Stepwise mutation of an antibody Fv against an ABM domain-containing protein

Target, an ABM domain-containing protein: MSEVAVVALIVAKPGAEAKLLEQLEGIVGPTRSEEGALQYDLHRDLQEPRRFIFIERWASEAALAAHARSAHIDAYKRAAADWIESSEIRVASKVA

Starting Fv, with heavy and light chains each numbered sequentially: VH: QVQLQESGPGLVKPSQTLSLTCSFSGFSSSSTLTSDGWIRQPSGKGLEWLAYISFYGKIYYNPSLKSRLTISKDTSKNQVSLKITSVTAADTAVYFCARLVLYDDEYWGQGTLVTVSS VL: DIQMTQSTSSLSASVGDRVTITCRASQRISRYLAWYQQKPGKAVKLLIYYASTLESGVPSRFSGSGSGTDYTLTISSLQQEDFATYFCQQVYSDHWTFGQGTKLEIK

In silico complex, binder last:
Amino acid sequence: MSEVAVVALIVAKPGAEAKLLEQLEGIVGPTRSEEGALQYDLHRDLQEPRRFIFIERWASEAALAAHARSAHIDAYKRAAADWIESSEIRVASKVA
Amino acid sequence: QVQLQESGPGLVKPSQTLSLTCSFSGFSSSSTLTSDGWIRQPSGKGLEWLAYISFYGKIYYNPSLKSRLTISKDTSKNQVSLKITSVTAADTAVYFCARLVLYDDEYWGQGTLVTVSS
Amino acid sequence: DIQMTQSTSSLSASVGDRVTITCRASQRISRYLAWYQQKPGKAVKLLIYYASTLESGVPSRFSGSGSGTDYTLTISSLQQEDFATYFCQQVYSDHWTFGQGTKLEIK
């Protein structure tokens, strides 16, 4: 099984930054408790305060798939939908 | 409404190549992280995984069938195809396609029967 | 390859019964296990993934449990529409495998 890296970029709608951040903070603990979660770190863009960045490592593709369908991610998606302007997810394999 | 539709020949003669196509409709155009695959079920038997393309494009084949299988994906047509060469009666089955959308659900087609017979 | 074994091929029960279907993996699969339902002449339907998480729209009478090599699907109060064949599947390895299936027949 090969590790996968993920970078997720989530941009809050103007004025929704604090509400989105609260929701994003709420999934960090449950996600880090998942068996295949090797790294799950939330960041805020230094030049665009509405942009939040996850830097993640997963033990396998299966671990990432299980995370993506987890109860805490499902609840997050429902609770935060109206506060998200855009999102982007990049999945990568380590080269160096 | 999300749909997966298998399309195949119904009847194939021994030694020929079986070609199957799965057409996807109703998926969001922004849903690009998908894993797509093929499963078959011979009459009165269980499910057998054949092949899949992962959400980052890596192809996996069932090792016992690998030399006879080719899976391909045409994103412009929203299709995933499977070819099985040199078919025999043992390849008679209902063939299903399935799609896992990362951060969403797993979807299956209703299946298409392929019979290998002279 | 990881072999998935469903030791019971056929099981009969009455409406209202509690039914348990078992699945054993030949090695540890770390809860990367799914349960599927297939009714005669119908498409395969995902019920449970990651051993215990219900797929959207699946009735709460279905539940899954287990870890390591031993996994179970439970139907807490059997209904007429639950007559079907049930398959387990491991997605731990790159070579996905299914159990042979357990056919649930209603008395």
């Amino acid at each position: 099984m090969s590790e996968v890296a993920v970078v997720a970029l989530i941009v809050a709608k103007p004025g929704a930054e604090a509400k989105l951040l609260e929701q994003l903070e709420g999934i960090v603990g449950p996600t880090r408790s998942e068996e295949g979660a090797l790294q799950y770190d939330l960041h805020r863009d230094l030049q665009e305060p509405r942009r939040f960045i996850f830097i993640e490592r997963w033990a396998s593709e299966a671990a990432l798939a299980a995370h993506a369908r987890s109860a805490h991610i499902d609840a997050y998606k429902r609770a935060a939908a109206d506060w998200i302007e855009s999102s982007e997810i990049r999945v990568a394999s380590k080269v160096a | 409404q999300v749909q997966l539709q298998e399309s195949g020949p119904g009847l194939v003669k021994p030694s020929q190549t079986l070609s199957l196509t799965c057409s996807f409709s109703g998926f969001s155009s922004s849903s690009t992280l998908t894993s797509d695959g093929w499963i078959r079920q011979p009459s009165g038997k269980g499910l057998e995984w054949l092949a899949y393309i992962s959400f980052y494009g890596k192809i996996y084949y069932n090792p016992s069938l690998k030399s006879r299988l080719t899976i391909s994906k045409d994103t412009s047509k929203n299709q995933v195809s499977l070819k099985i060469t040199s078919v025999t009666a043992a390849d008679t089955a209902v063939y299903f396609c399935a799609r896992l959308v990362l951060y969403d659900d797993e979807y299956w087609g209703q299946g298409t029967l392929v019979t290998v017979s002279s | 390859d990881i072999q998935m074994t469903q030791s019971t091929s056929s099981l009969s029960a009455s409406v209202g019964d509690r039914v348990t279907i078992t699945c054993r993996a030949s090695q540890r699969i770390s809860r990367y296990l799914a349960w599927y339902q297939q009714k005669p002449g119908k498409a395969v339907k995902l019920l449970i993934y990651y051993a215990s998480t219900l797929e959207s729209g699946v009735p709460s009478r279905f539940s899954g449990s287990g870890s390591g090599t031993d996994y179970t699907l439970t139907i807490s109060s059997l209904q007429q529409e639950d007559f079907a064949t049930y398959f387990c599947q491991q997605v731990y390895s790159d070579h996905w495998t299914f159990g042979q299936g357990t056919k649930l027949e209603i008395k």

All structures and binding outcomes described here are computed predictions, not experimental measurements.

Step 1. Heavy E106Y replaces a CDR-H3 glutamate that forms a salt bridge with target R69. On a first look, the mutation is predicted to hurt binding, and the starting design remains the baseline. The tyrosine only grazes R69, so the loss probably reflects a charge pair given up with little in return.

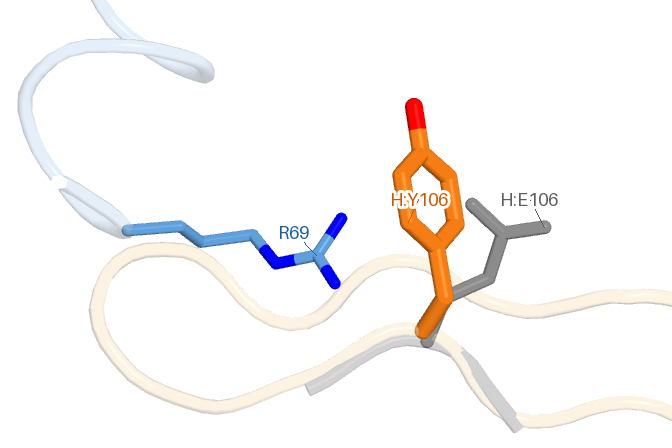
Heavy E106Y and target R69, with the old side chain in gray, the new one in orange and the target residue in blue. Each close-up shows one of several predicted models, with close polar atoms joined by dashes; some don't hold up in repeat predictions, and the text doesn't count them.

Step 2. Light Y92S shortens a CDR-L3 residue in marginal contact with target M1. Placed in the baseline, it appears inconsequential for predicted binding and is not kept. The serine is just as peripheral to M1, which suggests that the ring contributes little here.

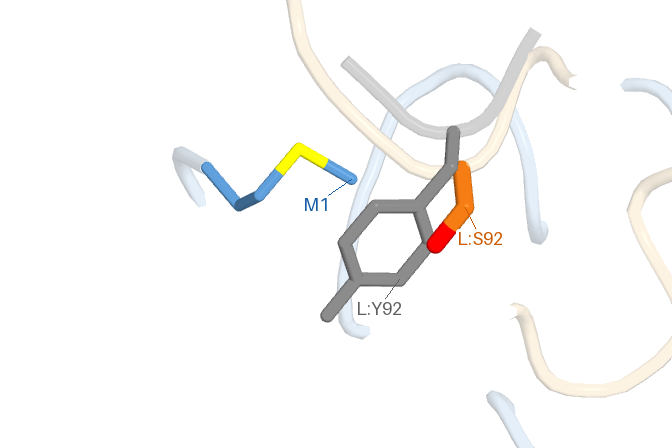
Light Y92S beside target M1.

Step 3. The mutations are heavy Y60H + heavy L100F + light Y92S. Heavy L100 lies against target R69, while heavy Y60 and light Y92 only brush target E61 and M1, respectively. The model says the combination strengthens the interface, and it becomes the baseline. Heavy F100 now reaches target A65 as well as R69. Heavy H60 and light S92 make glancing contact with target E61 and A62, and light R28 loses its salt bridge to target E35. Broader packing by the phenylalanine is a plausible source of the gain, but it is not tested alone.

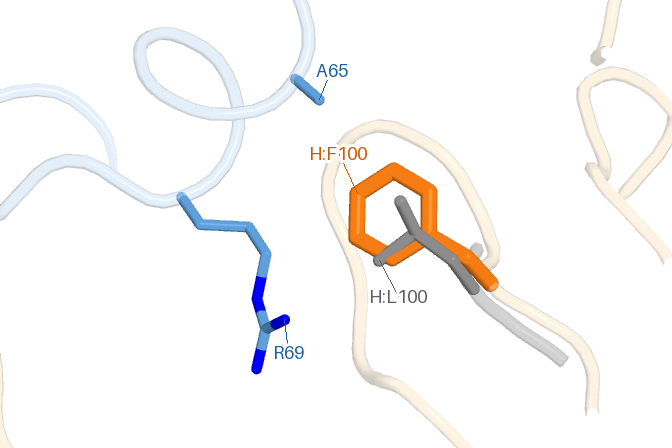
Heavy L100F with target A65 and R69.

Step 4. Light T53S removes a methyl group from a CDR-L2 residue at the fringe of target R69. The modelled hold on the target is neither tighter nor looser, and the baseline stands. The serine has no persistent target contact, consistent with a minor role for this position. Elsewhere, heavy Y56 gains a hydrogen bond to target E61 and heavy L33 loses its packing against target V91.

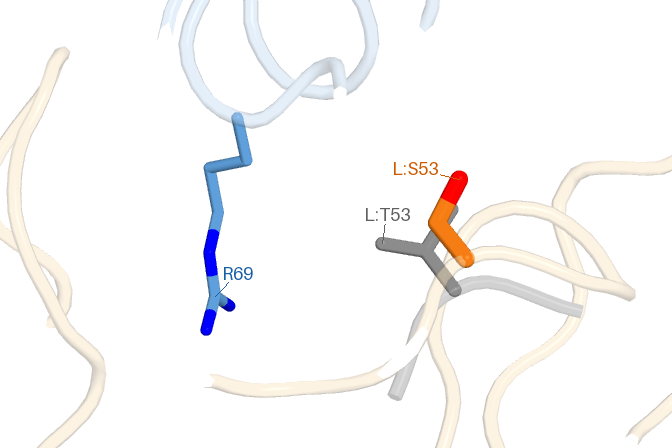
Light T53S near target R69.

Step 5. Heavy F55G + light Y32V + light D94A alters three loops. Heavy F55 rests on target E61, L64 and V91, light Y32 covers target A62, A63 and A66, and light D94 skims target M1. The model suggests that affinity is far lower than before, and the set is discarded. No reliable pose emerges, so new contacts cannot be described. Removing two aromatic rings from a largely nonpolar surface is the likely cause, although the individual effects are unresolved.

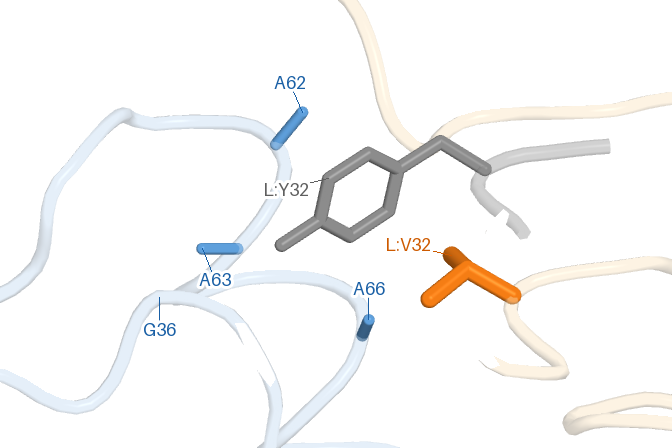
Light Y32V with target G36, A62, A63 and A66.

Step 6. Heavy S31N changes a CDR-H1 serine that has no consistent contact with the target. From what the model says, it likely has no effect on binding, and it is not retained. The asparagine also fails to engage the target, as expected for a position outside the interface.

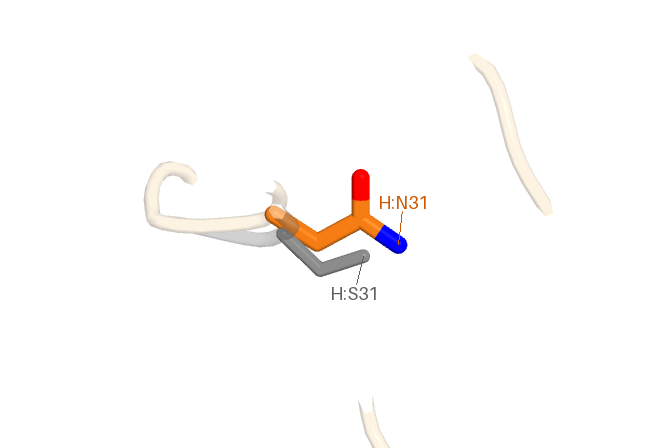
Heavy S31N, with no target residue near enough to be drawn.

Step 7. Heavy L33F + heavy S54N + heavy Y103D are introduced together. Heavy L33 contacts target I89 and V91, and heavy S54 grazes target E61. Heavy Y103 sits against target H67, A68, I73 and I89, with a backbone hydrogen bond to target K77. In the prediction, the set seems to hurt binding severely, so the baseline is unchanged. Heavy F33 keeps the leucine's partners, and heavy N54 packs against and hydrogen bonds to E61. Heavy D103, however, scarcely reaches A68 and K77, and heavy L102 comes away from target L64. The likeliest explanation is that a short, charged aspartate cannot replace a ring on this mostly hydrophobic patch, though that mutation is not isolated.

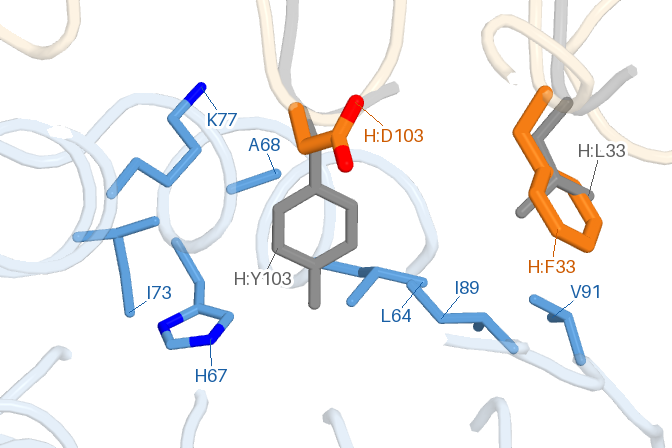
Heavy Y103D + heavy L33F with target L64, H67, A68, I73, K77, I89 and V91.

Step 8. Heavy D104K reverses the charge of a CDR-H3 residue in slight contact with target R69 and K77. In the baseline it appears unfavorable to computed binding and is dropped. The lysine retains only a marginal contact with R69. With so little packing at stake, the cause is probably electrostatic: a positive charge replaces a negative one near two basic target residues.

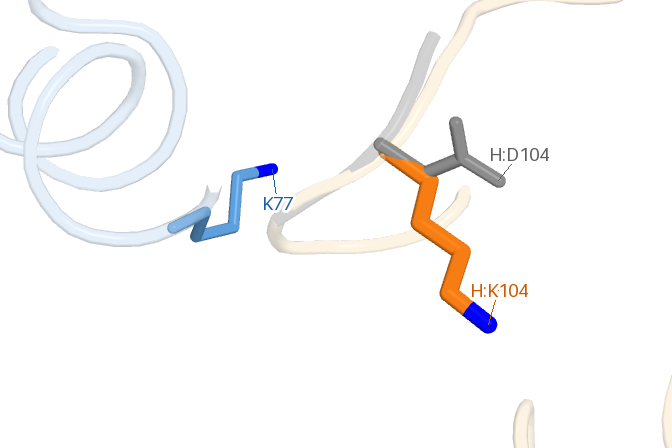
Heavy D104K near target K77.

Step 9. Light E55Q neutralizes a CDR-L2 glutamate that is salt-bridged to target R69. The model says the interface is left about as strong as before, and the baseline keeps its glutamate. The glutamine hydrogen bonds to R69, suggesting that a polar group of similar shape can stand in for the charge here.

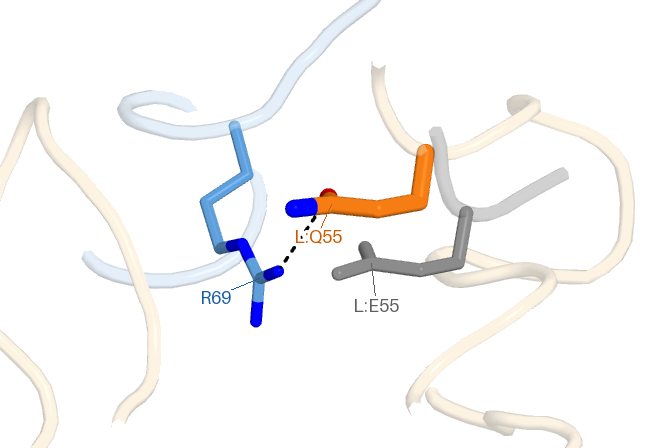
Light E55Q beside target R69.

Step 10. Light Y32I replaces the CDR-L1 ring lying across target A62, A63 and A66. The predicted hold on the target is looser, and the mutation is rejected. The isoleucine reaches only A66, and light Y49 loses its hydrogen bond to the backbone of target R69. A new hydrogen bond from heavy Y103 to target H67 and packing of light Y50 against target S70 apparently do not compensate. A broad ring probably covers this alanine-rich helical face better than a branched side chain.

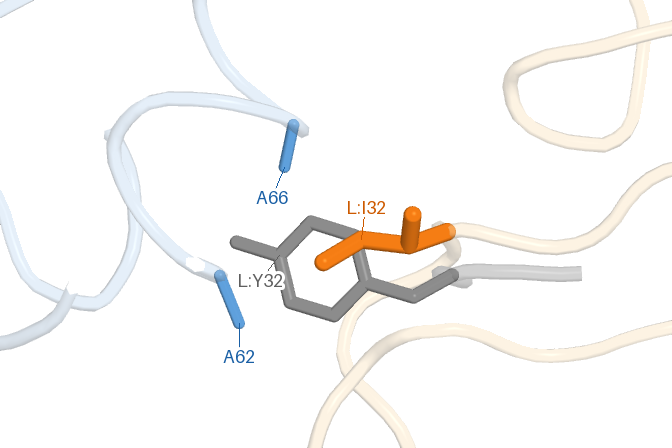
Light Y32I with target A62 and A66, the old binder superposed on the new pose.

Step 11. Heavy D105I + heavy E106A + light T53S changes three residues that each make only slight contact with target R69 in the current baseline. The model puts affinity far lower than before, and none is carried forward. The variant's pose is too uncertain to assign contacts. Because light T53S alone is neutral in step 4, suspicion falls on the heavy-chain pair. Losing both acids may weaken attraction to R69 or disturb the shape of CDR-H3.

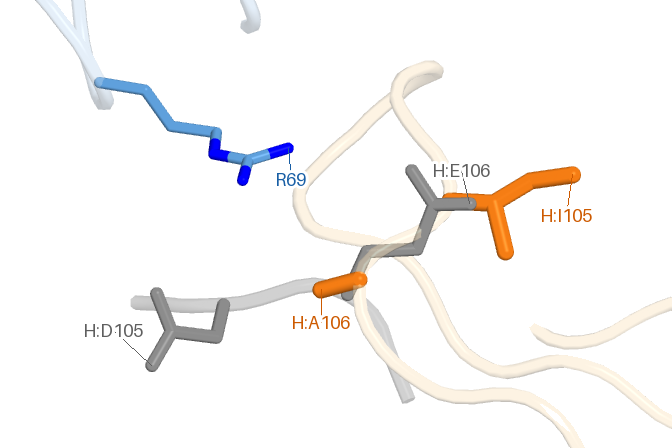
Heavy D105I + heavy E106A with target R69, the variant superposed on the earlier design's pose.

Step 12. Heavy S54N, on its own, lengthens the CDR-H2 serine that just reaches target E61. According to the model, it likely enhances binding, and the variant becomes the baseline. Heavy N54 and Y56 both gain hydrogen bonds to E61. These may outweigh the packing lost by heavy L33, Y56 and F100 against target V91, V4 and R69, respectively. The result also points to the other two mutations as the source of the decline in step 7.

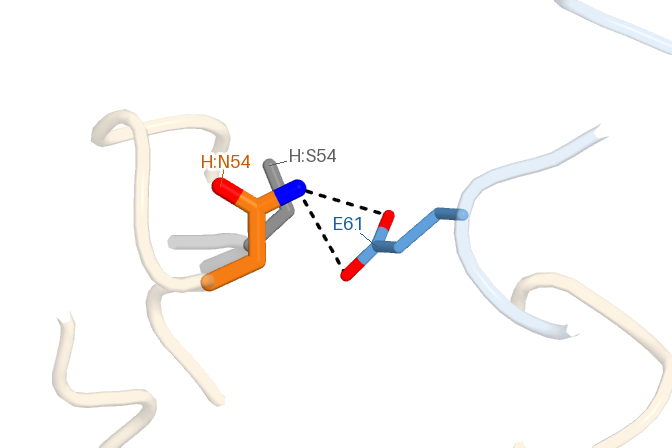
Heavy S54N beside target E61.

Step 13. Heavy S31N + heavy N54S + heavy V101P removes the asparagine that hydrogen bonds to target E61 and changes two residues with no stable target contact. The computed result is that the set seems to help binding, and it becomes the baseline. None of the new residues engages the target steadily. Instead, heavy H60 gains a hydrogen bond to E61, and heavy Y56 settles against target V91. Heavy Y103 now packs against target K77 but loses its backbone hydrogen bond there and its packing with target H67, while heavy L33 leaves target I89. This design differs from the neutral variant of step 6 only by heavy V101P, which implicates the proline. It may act indirectly by constraining CDR-H3.

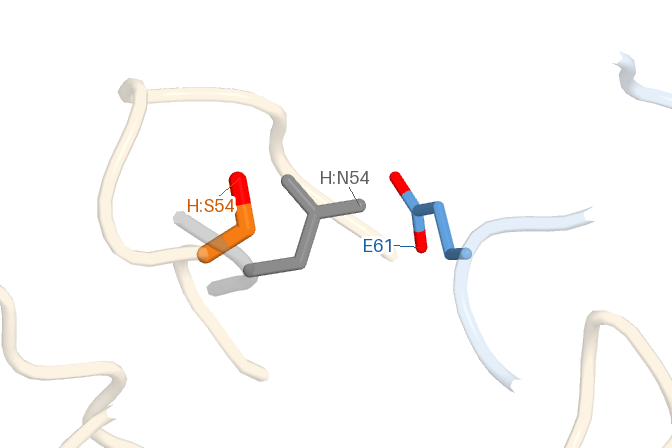
Heavy N54S beside target E61.

Step 14. Heavy Y56A truncates a CDR-H2 tyrosine that hydrogen bonds to target E61 and lies against both E61 and target V91. In this baseline, it seems to matter little for predicted binding and is not adopted. The alanine still contacts E61, heavy S54 gains a hydrogen bond to it, and heavy L33 returns to target I89 and V91. Meanwhile, heavy H60 loses its bond to E61 and heavy Y103 its packing with target K77. Neighboring residues thus appear able to make up for the missing ring.

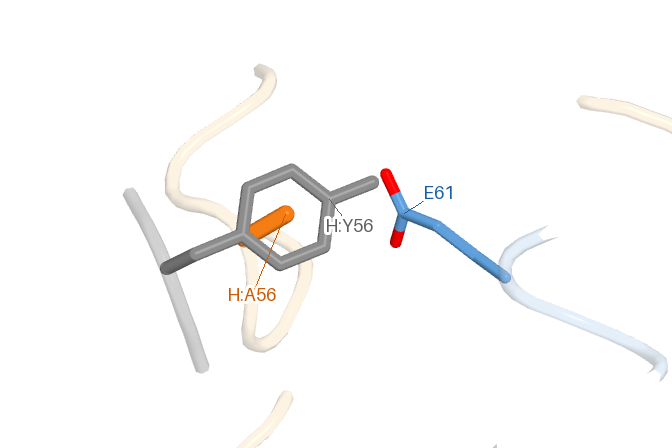
Heavy Y56A with target E61, the old binder superposed on the new pose.

Step 15. The mutations are heavy H60Y + light E55W + light D94T. Heavy H60 hydrogen bonds to target E61, light E55 forms a salt bridge with target R69, and light D94 has no lasting contact. The model says the set greatly weakens the interface, and the baseline is retained. Heavy Y60 only brushes E61, light W55 lies against R69, and light T94 stays unengaged. The pose shifts, with heavy F55 and Y56 losing packing against target L64 and V91 while heavy L33 and L102 gain it against target I89 and L64. Losing the polar partners of E61 and R69 is a plausible cause, as is the bulk of the tryptophan, but these cannot be separated.

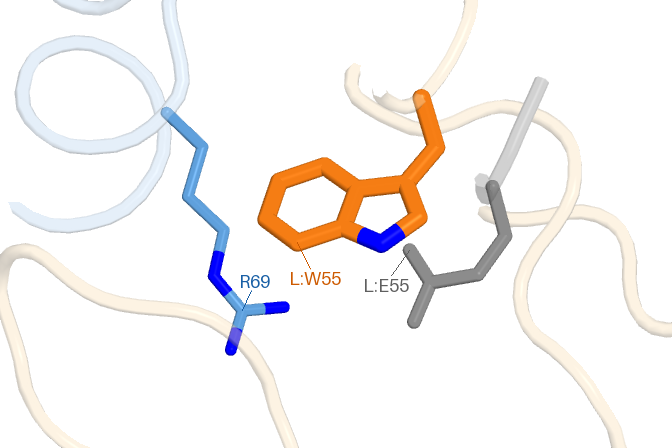
Light E55W beside target R69.

The best design overall is that of step 13, which carries heavy S31N + heavy Y60H + heavy L100F + heavy V101P + light Y92S. It is predicted to bind far better than the starting Fv, with moderate confidence in the modelled interface.

Final sequence: VH: QVQLQESGPGLVKPSQTLSLTCSFSGFSSSNTLTSDGWIRQPSGKGLEWLAYISFYGKIHYNPSLKSRLTISKDTSKNQVSLKITSVTAADTAVYFCARFPLYDDEYWGQGTLVTVSS VL: DIQMTQSTSSLSASVGDRVTITCRASQRISRYLAWYQQKPGKAVKLLIYYASTLESGVPSRFSGSGSGTDYTLTISSLQQEDFATYFCQQVSSDHWTFGQGTKLEIK

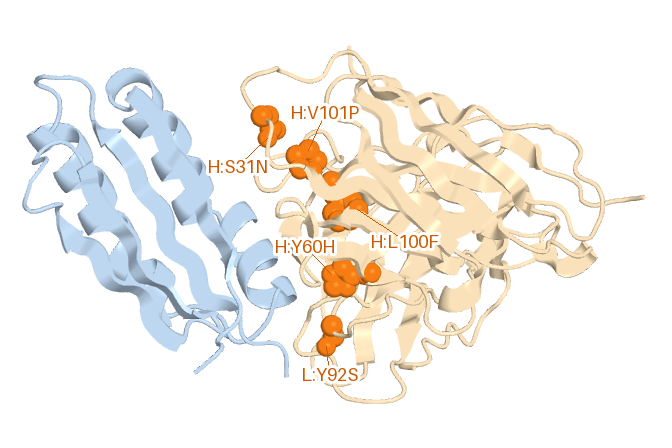
The final complex, with the target in pale blue, the binder in pale orange and side chains that differ from the start as orange spheres.

The predictions favor aromatic side chains over the target's nonpolar surface: light Y32 on target A62, A63 and A66, heavy F55 on target L64 and V91, and heavy Y103 on target A68, I73 and I89. Of these, only light Y32 is tested alone, and the ring of heavy Y56 appears dispensable. Proline at heavy 101 is favored, as is phenylalanine at heavy 100 in the combination tried.

Around target R69, the predictions favor acidic and polar partners. Heavy D105 and light E55 form salt bridges with it, and heavy D104 and light Y49 add hydrogen bonds, although glutamine serves about as well at light 55. Target E61 is best matched by hydrogen-bond donors from CDR-H2, whether at heavy 54, 56 or 60. The changes to avoid are removing or reversing the negative charges at heavy 104 to 106, replacing the ring at light 32 with a branched side chain and, on the evidence of combinations only, stripping the rings from heavy 55 and 103 or placing tryptophan at light 55.